# Editing a nanobody against a Bacillus DUF3055 protein

Our target was a DUF3055 domain-containing protein from Bacillus: MFDYLYQTTEDTKVHHVGFVTNDFRYDLALIYTNQFFGKTMILCIQSGTSALFDHSDLDDIDMVQSVFKLRTPQEAAEIANFLRYQISNLPFENQY

Our binder began as this nanobody, numbered sequentially along the chain: EVQLVESGGGLVQAGGSLRLSCVASGITLPIKYWAWYRQPPGNERDWVATIAFEKPYYADSVKGRFTVSRDNAKNTLYLQMNSLEPEDTATYYCWDITNRIWGQGTLVTVSS

Predicted structure:
Amino acid sequence: MFDYLYQTTEDTKVHHVGFVTNDFRYDLALIYTNQFFGKTMILCIQSGTSALFDHSDLDDIDMVQSVFKLRTPQEAAEIANFLRYQISNLPFENQY
Amino acid sequence: EVQLVESGGGLVQAGGSLRLSCVASGITLPIKYWAWYRQPPGNERDWVATIAFEKPYYADSVKGRFTVSRDNAKNTLYLQMNSLEPEDTATYYCWDITNRIWGQGTLVTVSS
């Protein structure tokens, strides 16, 4: 027996992107859900993992490396920089 | 246009120290992610160290010996290299992750 904490359905956009870095392929799915206000769900096919991200989460390179099981912090920094563009294009100009 | 210029390379004996600088020009916003790479003679470029905002990260081969830092007022990235070993001999490059730009490189030669 189980009890629901929530049960809901949404229509949302999913952005698929595949790339190669250092001869290793990554396939990401970015799910622009409203369920987790302010955060985007990102799945990585190769690592079999997913997590919720906003810009501040992407500043934590150690977390990015851990979530996607990336080989080096440098690889995590490259991917984090790319993902910042995908989550939002507006805040980059005026954040500081 | 963004340009990166490295300096500080040279010849040093094993156990010695060098400090490399990478000066960025032509930028309109501070570089958030930038890194040091090195290319040993006849080999591929290897990652050395990265600074993401103010947090440093290091390749295992240089941890405890190398320190990366930045001076945002001067748009400069530094690499302090201590306890140098002959295997540290390489051309060292600065890499701007966001703009995807390499510097020209500075040669470091460590003699035994």
């Amino acid at each position: 027996m189980f009890d629901y904490l929530y049960q809901t359905t949404e229509d949302t956009k999913v952005h698929h992107v595949g790339f190669v870095t250092n001869d290793f392929r990554y396939d990401l799915a970015l799910i622009y859900t409203n369920q987790f206000f302010g955060k985007t769900m990102i799945l990585c096919i190769q690592s079999g993992t997913s997590a919720l991200f906003d810009h501040s989460d992407l500043d934590d390179i150690d977390m990015v490396q851990s979530v996607f099981k990336l080989r080096t912090p440098q690889e995590a920094a490259e991917i984090a920089n790319f993902l910042r563009y995908q989550i939002s294009n507006l805040p980059f100009e005026n954040q500081y | 246009e963004v340009q990166l210029v490295e300096s500080g390379g040279g010849l040093v004996q094993a156990g010695g120290s060098l400090r490399l600088s990478c000066v960025a020009s032509g930028i309109t916003l501070p570089i958030k992610y930038w890194a040091w790479y090195r290319q040993p003679p006849g080999n591929e470029r290897d990652w050395v160290a990265t600074i993401a905002f103010e947090k440093p990260y290091y390749a295992d081969s240089v941890k405890g010996r190398f320190t990366v830092s930045r001076d945002n007022a001067k748009n400069t990235l530094y690499l302090q290299m201590n306890s140098l070993e002959p295997e540290d001999t390489a051309t060292y490059y600065c890499w701007d992750i966001t703009n995807r730009i390499w510097g020209q490189g500075t040669l470091v030669t460590v003699s035994s």

All the structures and binding effects here came from computer prediction, not from experiments.

## 1. Y33F and T98D

We began with Y33F in CDR1 and T98D in CDR3, which together were predicted to improve binding. Tyr33 had rested on the target's Asn81 and Arg84; Phe33 kept Arg84 and reached the nonpolar Ile61 and Ala77, a plausible home for a ring without a hydroxyl. Position 98 traded a hydrogen bond to target Asn81 for a backbone hydrogen bond with target Tyr85. Neither edit could claim the credit alone, and both entered the incumbent, our best design so far.

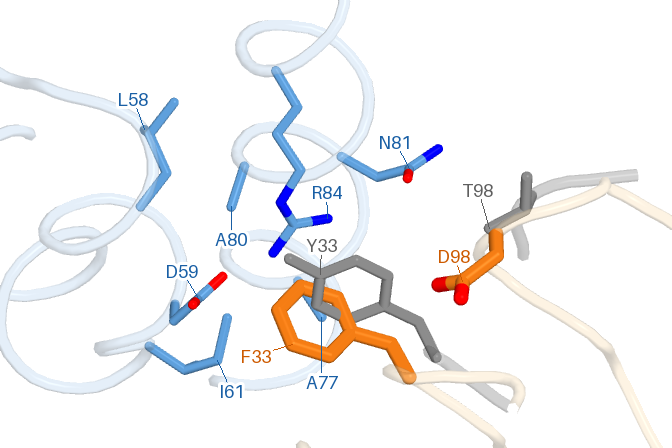
Y33F and T98D near Ile61, Ala77, Asn81 and Arg84, with old side chains gray, new ones orange and target residues blue. Only one of the repeated predictions is pictured each time, with dashes for its possible hydrogen bonds; the text goes by what most predictions agree on, which may be fewer bonds.

## 2. A35W

Next came A35W in CDR1, and it scored far below the incumbent. Ala35 had only grazed target Gln74, and with tryptophan the model found no reliable binding arrangement. Presumably there was too little room for so large a ring.

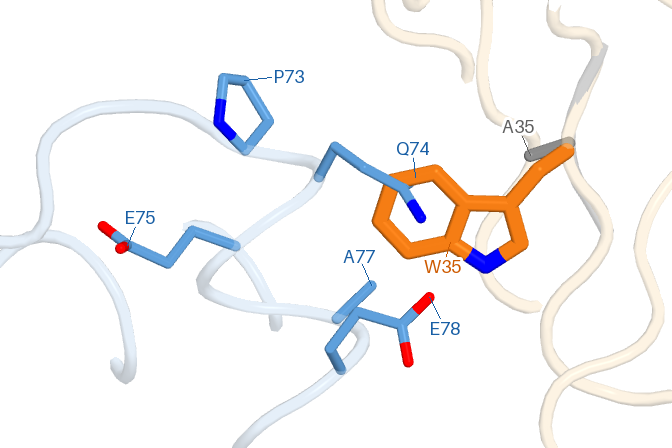
A35W laid onto the earlier design's pose, near target Pro73, Gln74, Ala77 and Glu78.

## 3. F33R and D98E

The calculation disfavored the pair F33R and D98E. Arg33 formed a salt bridge with target Asp59, but gave up the ring's packing and put positive charge beside target Arg84. The longer Glu98 lost the backbone bond with target Tyr85 and hardly met the surface. Either loss could have mattered, and we kept neither edit.

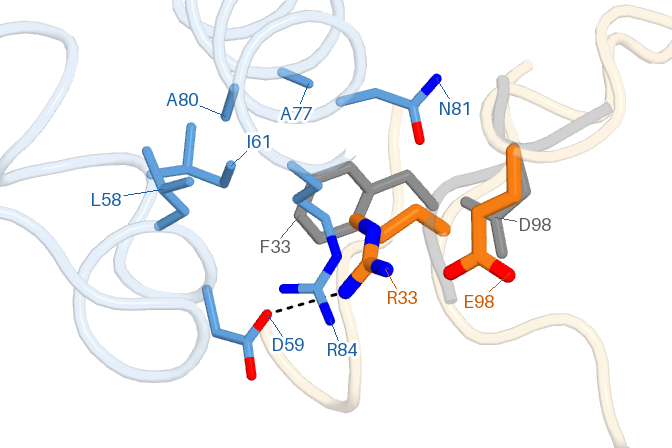
F33R and D98E near target Asp59, Ile61, Asn81 and Arg84.

## 4. F53K and Y57L

In CDR2, F53K with Y57L was predicted to impair binding severely. Phe53 had lain against target Asp59, while Tyr57 had covered the target's Ile61, Asp62 and Pro73 and hydrogen-bonded to Asp62. With both rings gone, no convincing complex emerged, and we could not divide the blame.

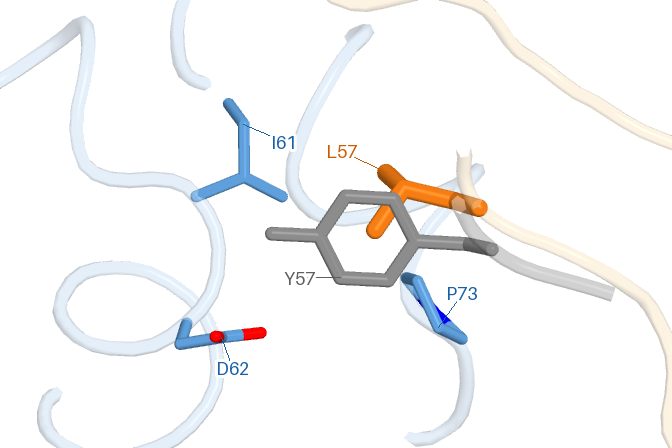
Y57L near target Ile61, Asp62 and Pro73.

## 5. Y57A

What about Y57A by itself? This candidate scored far below the incumbent, again without a dependable pose. Alanine could offer neither the tyrosine's broad face nor its hydroxyl, which suggested that Tyr57 helped anchor the nanobody.

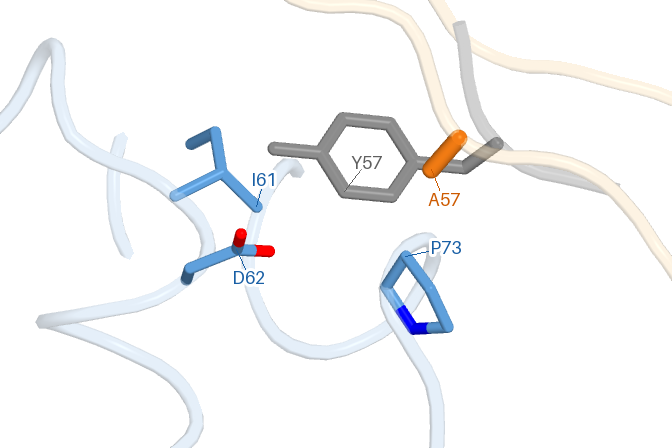
Y57A near target Ile61, Asp62 and Pro73.

## 6. K32R

Back in CDR1, K32R was favored by the calculation. Lys32 had simply been a positive charge near target Arg84. Arg32 was equally positive but packed against that residue, while the binder's Phe33 let go of it. Arginine's flat guanidinium group can stack on another despite the shared charge, which may explain the gain. This candidate became the incumbent.

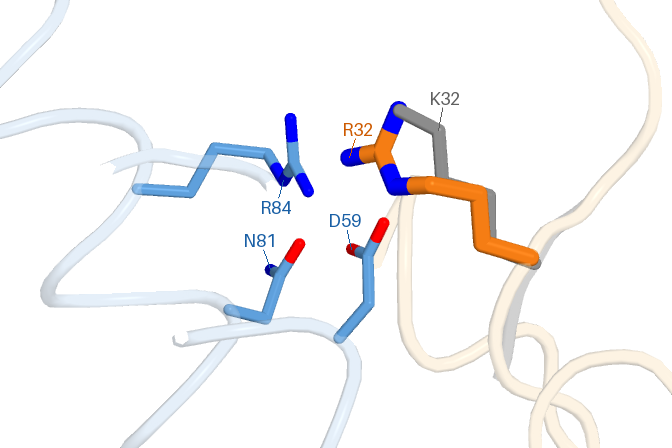
K32R near target Asp59, Asn81 and Arg84.

## 7. F53Y and W95R

Combining F53Y in CDR2 with W95R in CDR3 was predicted to impair binding. Tyr53 stayed on target Asp59 and added a hydrogen bond to it. Arg95 replaced the tryptophan's hydrogen bond to target Glu78 with a salt bridge, but the binder's Arg100 lost its own bridge to that glutamate. The new arginine may merely have displaced an existing partner, so the incumbent stood.

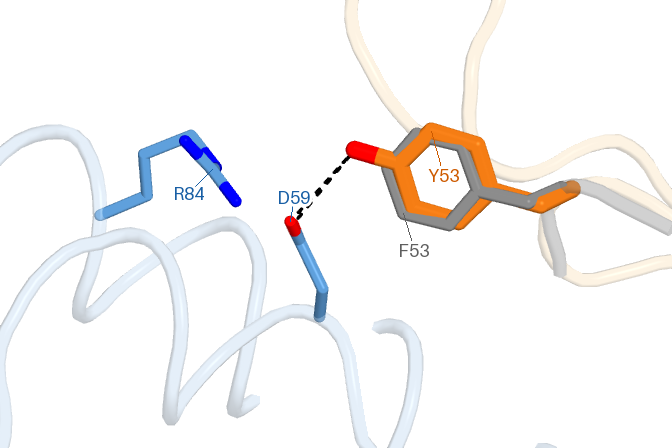
F53Y near target Asp59 and Arg84.

## 8. E54D

With E54D in CDR2, the candidate scored about level with the incumbent. Neither acid made lasting contact with the target, so shortening the side chain had little to disturb. We retained Glu54.

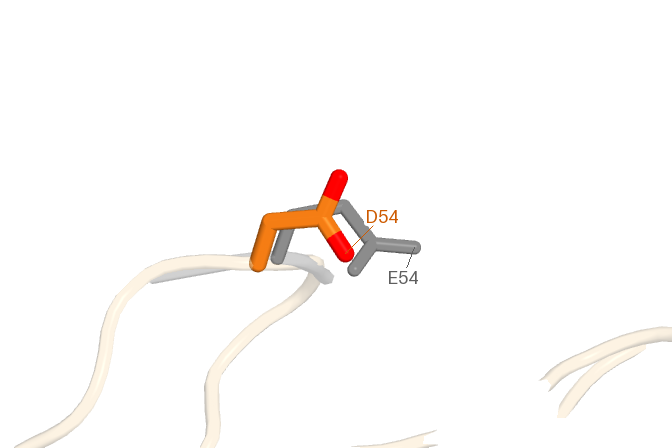
E54D, with no target residue close enough to be drawn.

## 9. D98H

The single edit D98H was strongly disfavored by the calculation. Yet His98 looked well connected: where aspartate had made a backbone bond with target Tyr85, it hydrogen-bonded to Asn81 and Tyr85 and packed on the latter. Elsewhere, the binder's Ala52 left target Ile61, and its Ile97 lost a backbone bond with Asn81. Perhaps accommodating the ring shifted the whole nanobody.

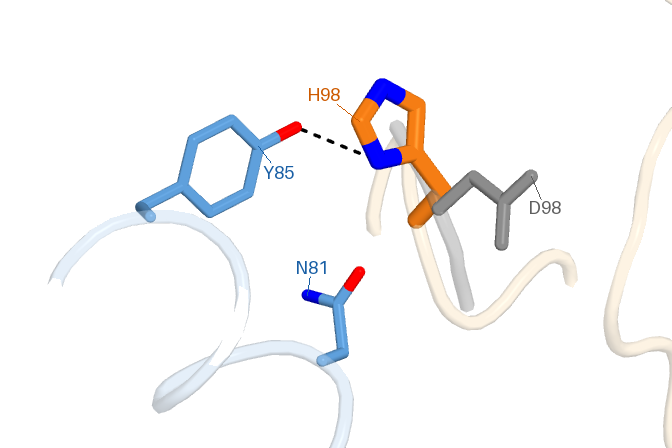
D98H near target Asn81 and Tyr85.

## 10. F33Y and F53V

Restoring tyrosine through F33Y, alongside F53V, was predicted to impair binding greatly. Tyr33 hydrogen-bonded to the target's Asp59, Arg84 and Leu58 backbone, keeping Ile61 but exchanging Ala77 for Asn81. Val53 still touched Asp59, and the binder's Arg32 gained a salt bridge there. These contacts did not readily explain the drop, though burying a hydroxyl or shrinking residue 53 might have been costly.

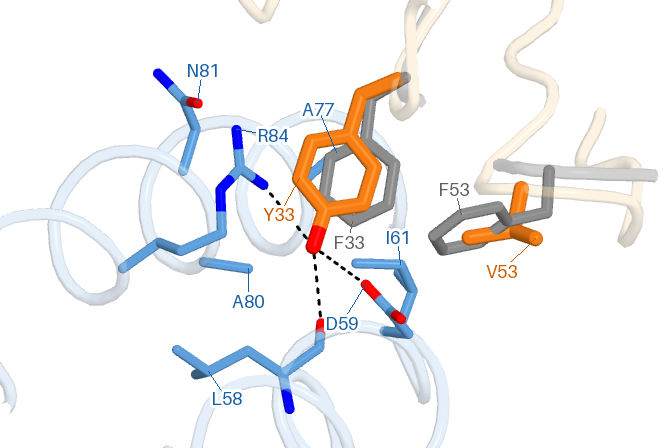
F33Y and F53V near target Leu58, Asp59, Ile61, Asn81 and Arg84.

## 11. A35L

We returned to position 35 with A35L, which scored below the incumbent. Leucine, like alanine, only brushed target Gln74, but the binder's Tyr37 stopped packing on that glutamine and its Thr50 lost a hydrogen bond to it. As with tryptophan, extra bulk seemed to crowd the site.

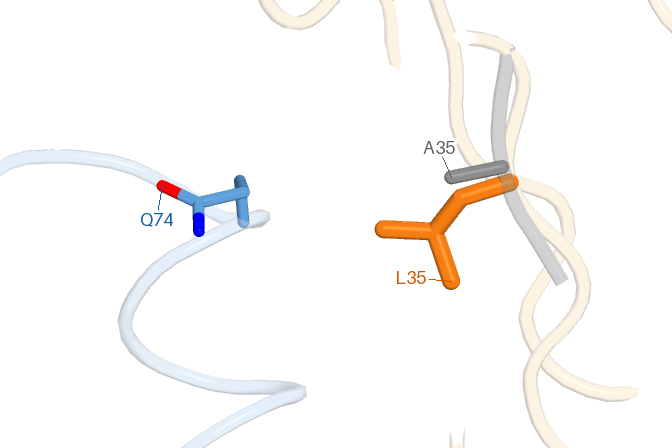
A35L near target Gln74.

## 12. A52F

For A52F in CDR2, the calculation was heavily unfavorable. Ala52 had sat directly against target Ile61, and phenylalanine left the model unable to place the nanobody with confidence. A methyl group probably filled the available space already.

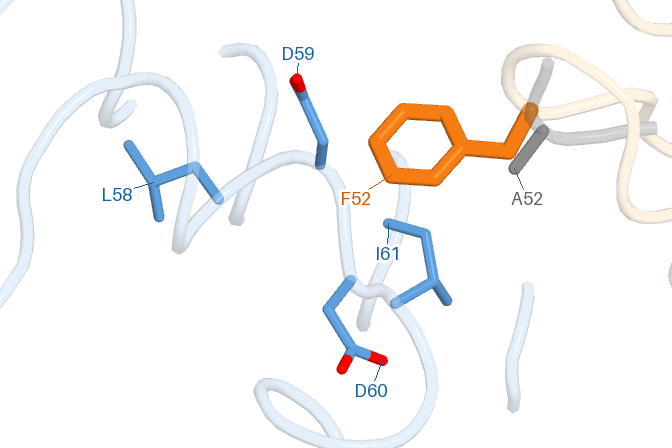
A52F near target Leu58, Asp59, Asp60 and Ile61.

## 13. I97L

Then came I97L in CDR3, which was predicted to impair binding. Leu97 still packed on the target's Ala77, Glu78 and Asn81, but lacked the backbone bond with Asn81. The binder's Tyr37 and Ala52 also lost their packing on target Gln74 and Ile61, respectively. Isoleucine branches right next to the backbone, and that shape may have helped set the loop.

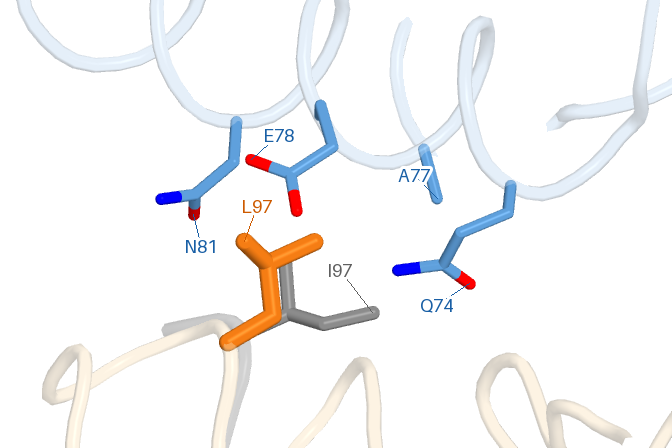
I97L near target Gln74, Ala77, Glu78 and Asn81.

## 14. L29E and I97T

The candidate pairing L29E in CDR1 with I97T scored above the incumbent. Residue 29 had no persistent target contact before or after. Thr97, branched like isoleucine, preserved the packing on target Ala77 and Glu78 and the backbone bond with Asn81. It also hydrogen-bonded to target Gln74, while the binder's Tyr37 lost its bond there. The binder's Trp47 and Trp95 gained packing on target Thr72 and Glu78, respectively.

The contacts pointed toward threonine as the cause, but it was never tested alone. We carried both edits forward.

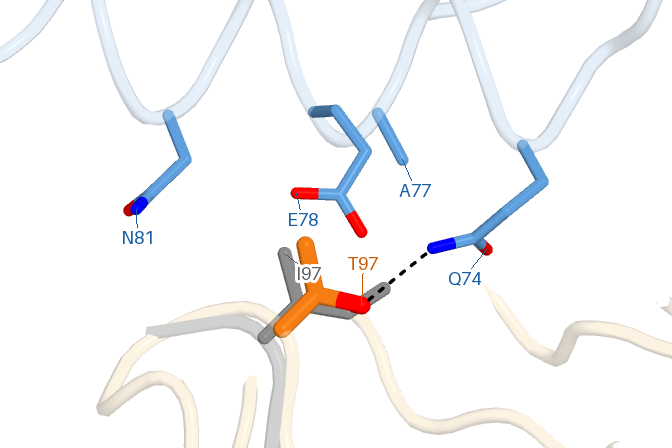
I97T near target Gln74, Ala77, Glu78 and Asn81.

## 15. Y57E

Introducing an acid through Y57E was disfavored by the calculation. Glu57 still touched target Pro73, but surrendered the packing on Ile61 and Asp62. Where tyrosine had hydrogen-bonded to Asp62, negative charge now faced negative charge, a likely source of repulsion.

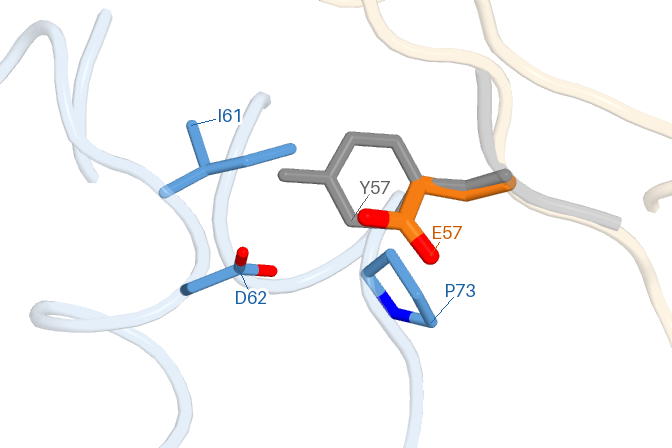
Y57E near target Ile61, Asp62 and Pro73.

## 16. F33D and D98S

Together, F33D and D98S scored below the incumbent. Phe33 had by now been covering the target's Ile61, Ala77 and Ala80; Asp33 abandoned these for a salt bridge with Arg84 and a hydrogen bond to Asn81. Ser98 hydrogen-bonded to Asn81 too, but the backbone bonds from binder residues 97 and 98 to that asparagine disappeared. The new polar links apparently could not repay these losses.

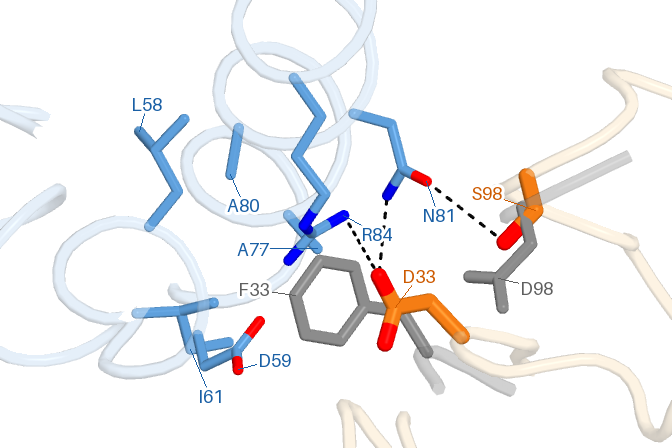
F33D and D98S near target Ile61, Ala77, Ala80, Asn81 and Arg84.

## 17. A52W and Y57R

The pair A52W and Y57R was predicted to impair binding drastically, and no trustworthy pose was found. Ala52 and Tyr57 had both rested on target Ile61. Arginine might have complemented target Asp62, but enlarging residue 52 and removing Tyr57 had each fared badly before, so either edit could have been responsible.

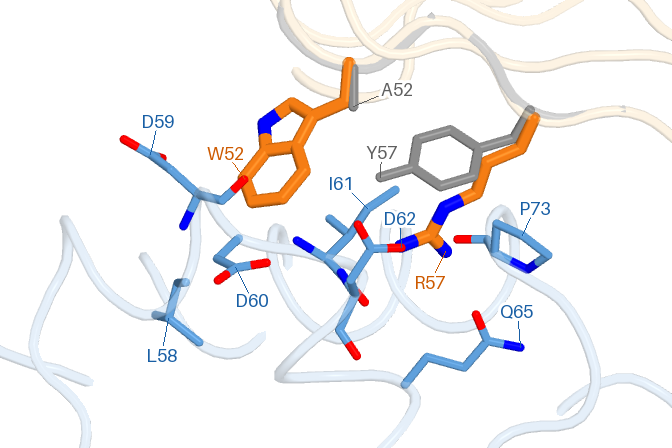
A52W and Y57R laid onto the earlier design's pose, near target Asp59, Ile61, Asp62 and Pro73.

## What the predictions favored

The best design was candidate 14, carrying L29E, K32R, Y33F, I97T and T98D. It scored far above the starting nanobody, with a confidently modelled interface.

Here is its sequence: EVQLVESGGGLVQAGGSLRLSCVASGITEPIRFWAWYRQPPGNERDWVATIAFEKPYYADSVKGRFTVSRDNAKNTLYLQMNSLEPEDTATYYCWDTDNRIWGQGTLVTVSS

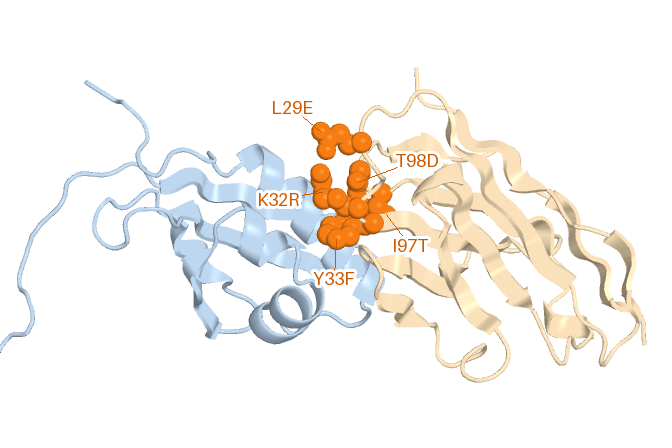
The whole final complex, with the target pale blue, the binder pale orange and side chains that differ from the start as orange spheres.

So what did this largely helical surface want? The predictions favored covering the target's Ile61, Ala77 and Ala80 with phenylalanine at binder position 33, although that edit was never isolated. They favored tyrosine at 57, spanning target Ile61 and Pro73 while bonding to Asp62, and arginine over lysine at 32, against target Arg84. Binder positions 35 and 52 did best as alanine.

In CDR3, the preferred residues were threonine or isoleucine at 97 and aspartate at 98, with backbone bonds to target Asn81. Around them, the binder's Trp95 and Arg100 held target Glu78, its Tyr37, Trp47 and Thr50 met Gln74, and its Phe53 and Lys55 met Asp59 and Asp62, respectively.

The calculations argued against bulk at 35 or 52, replacing Tyr57, leucine at 97 and histidine at 98. They also warned against chasing polar contacts: new salt bridges and hydrogen bonds repeatedly appeared in lower-scoring candidates that had given up existing packing or bonds.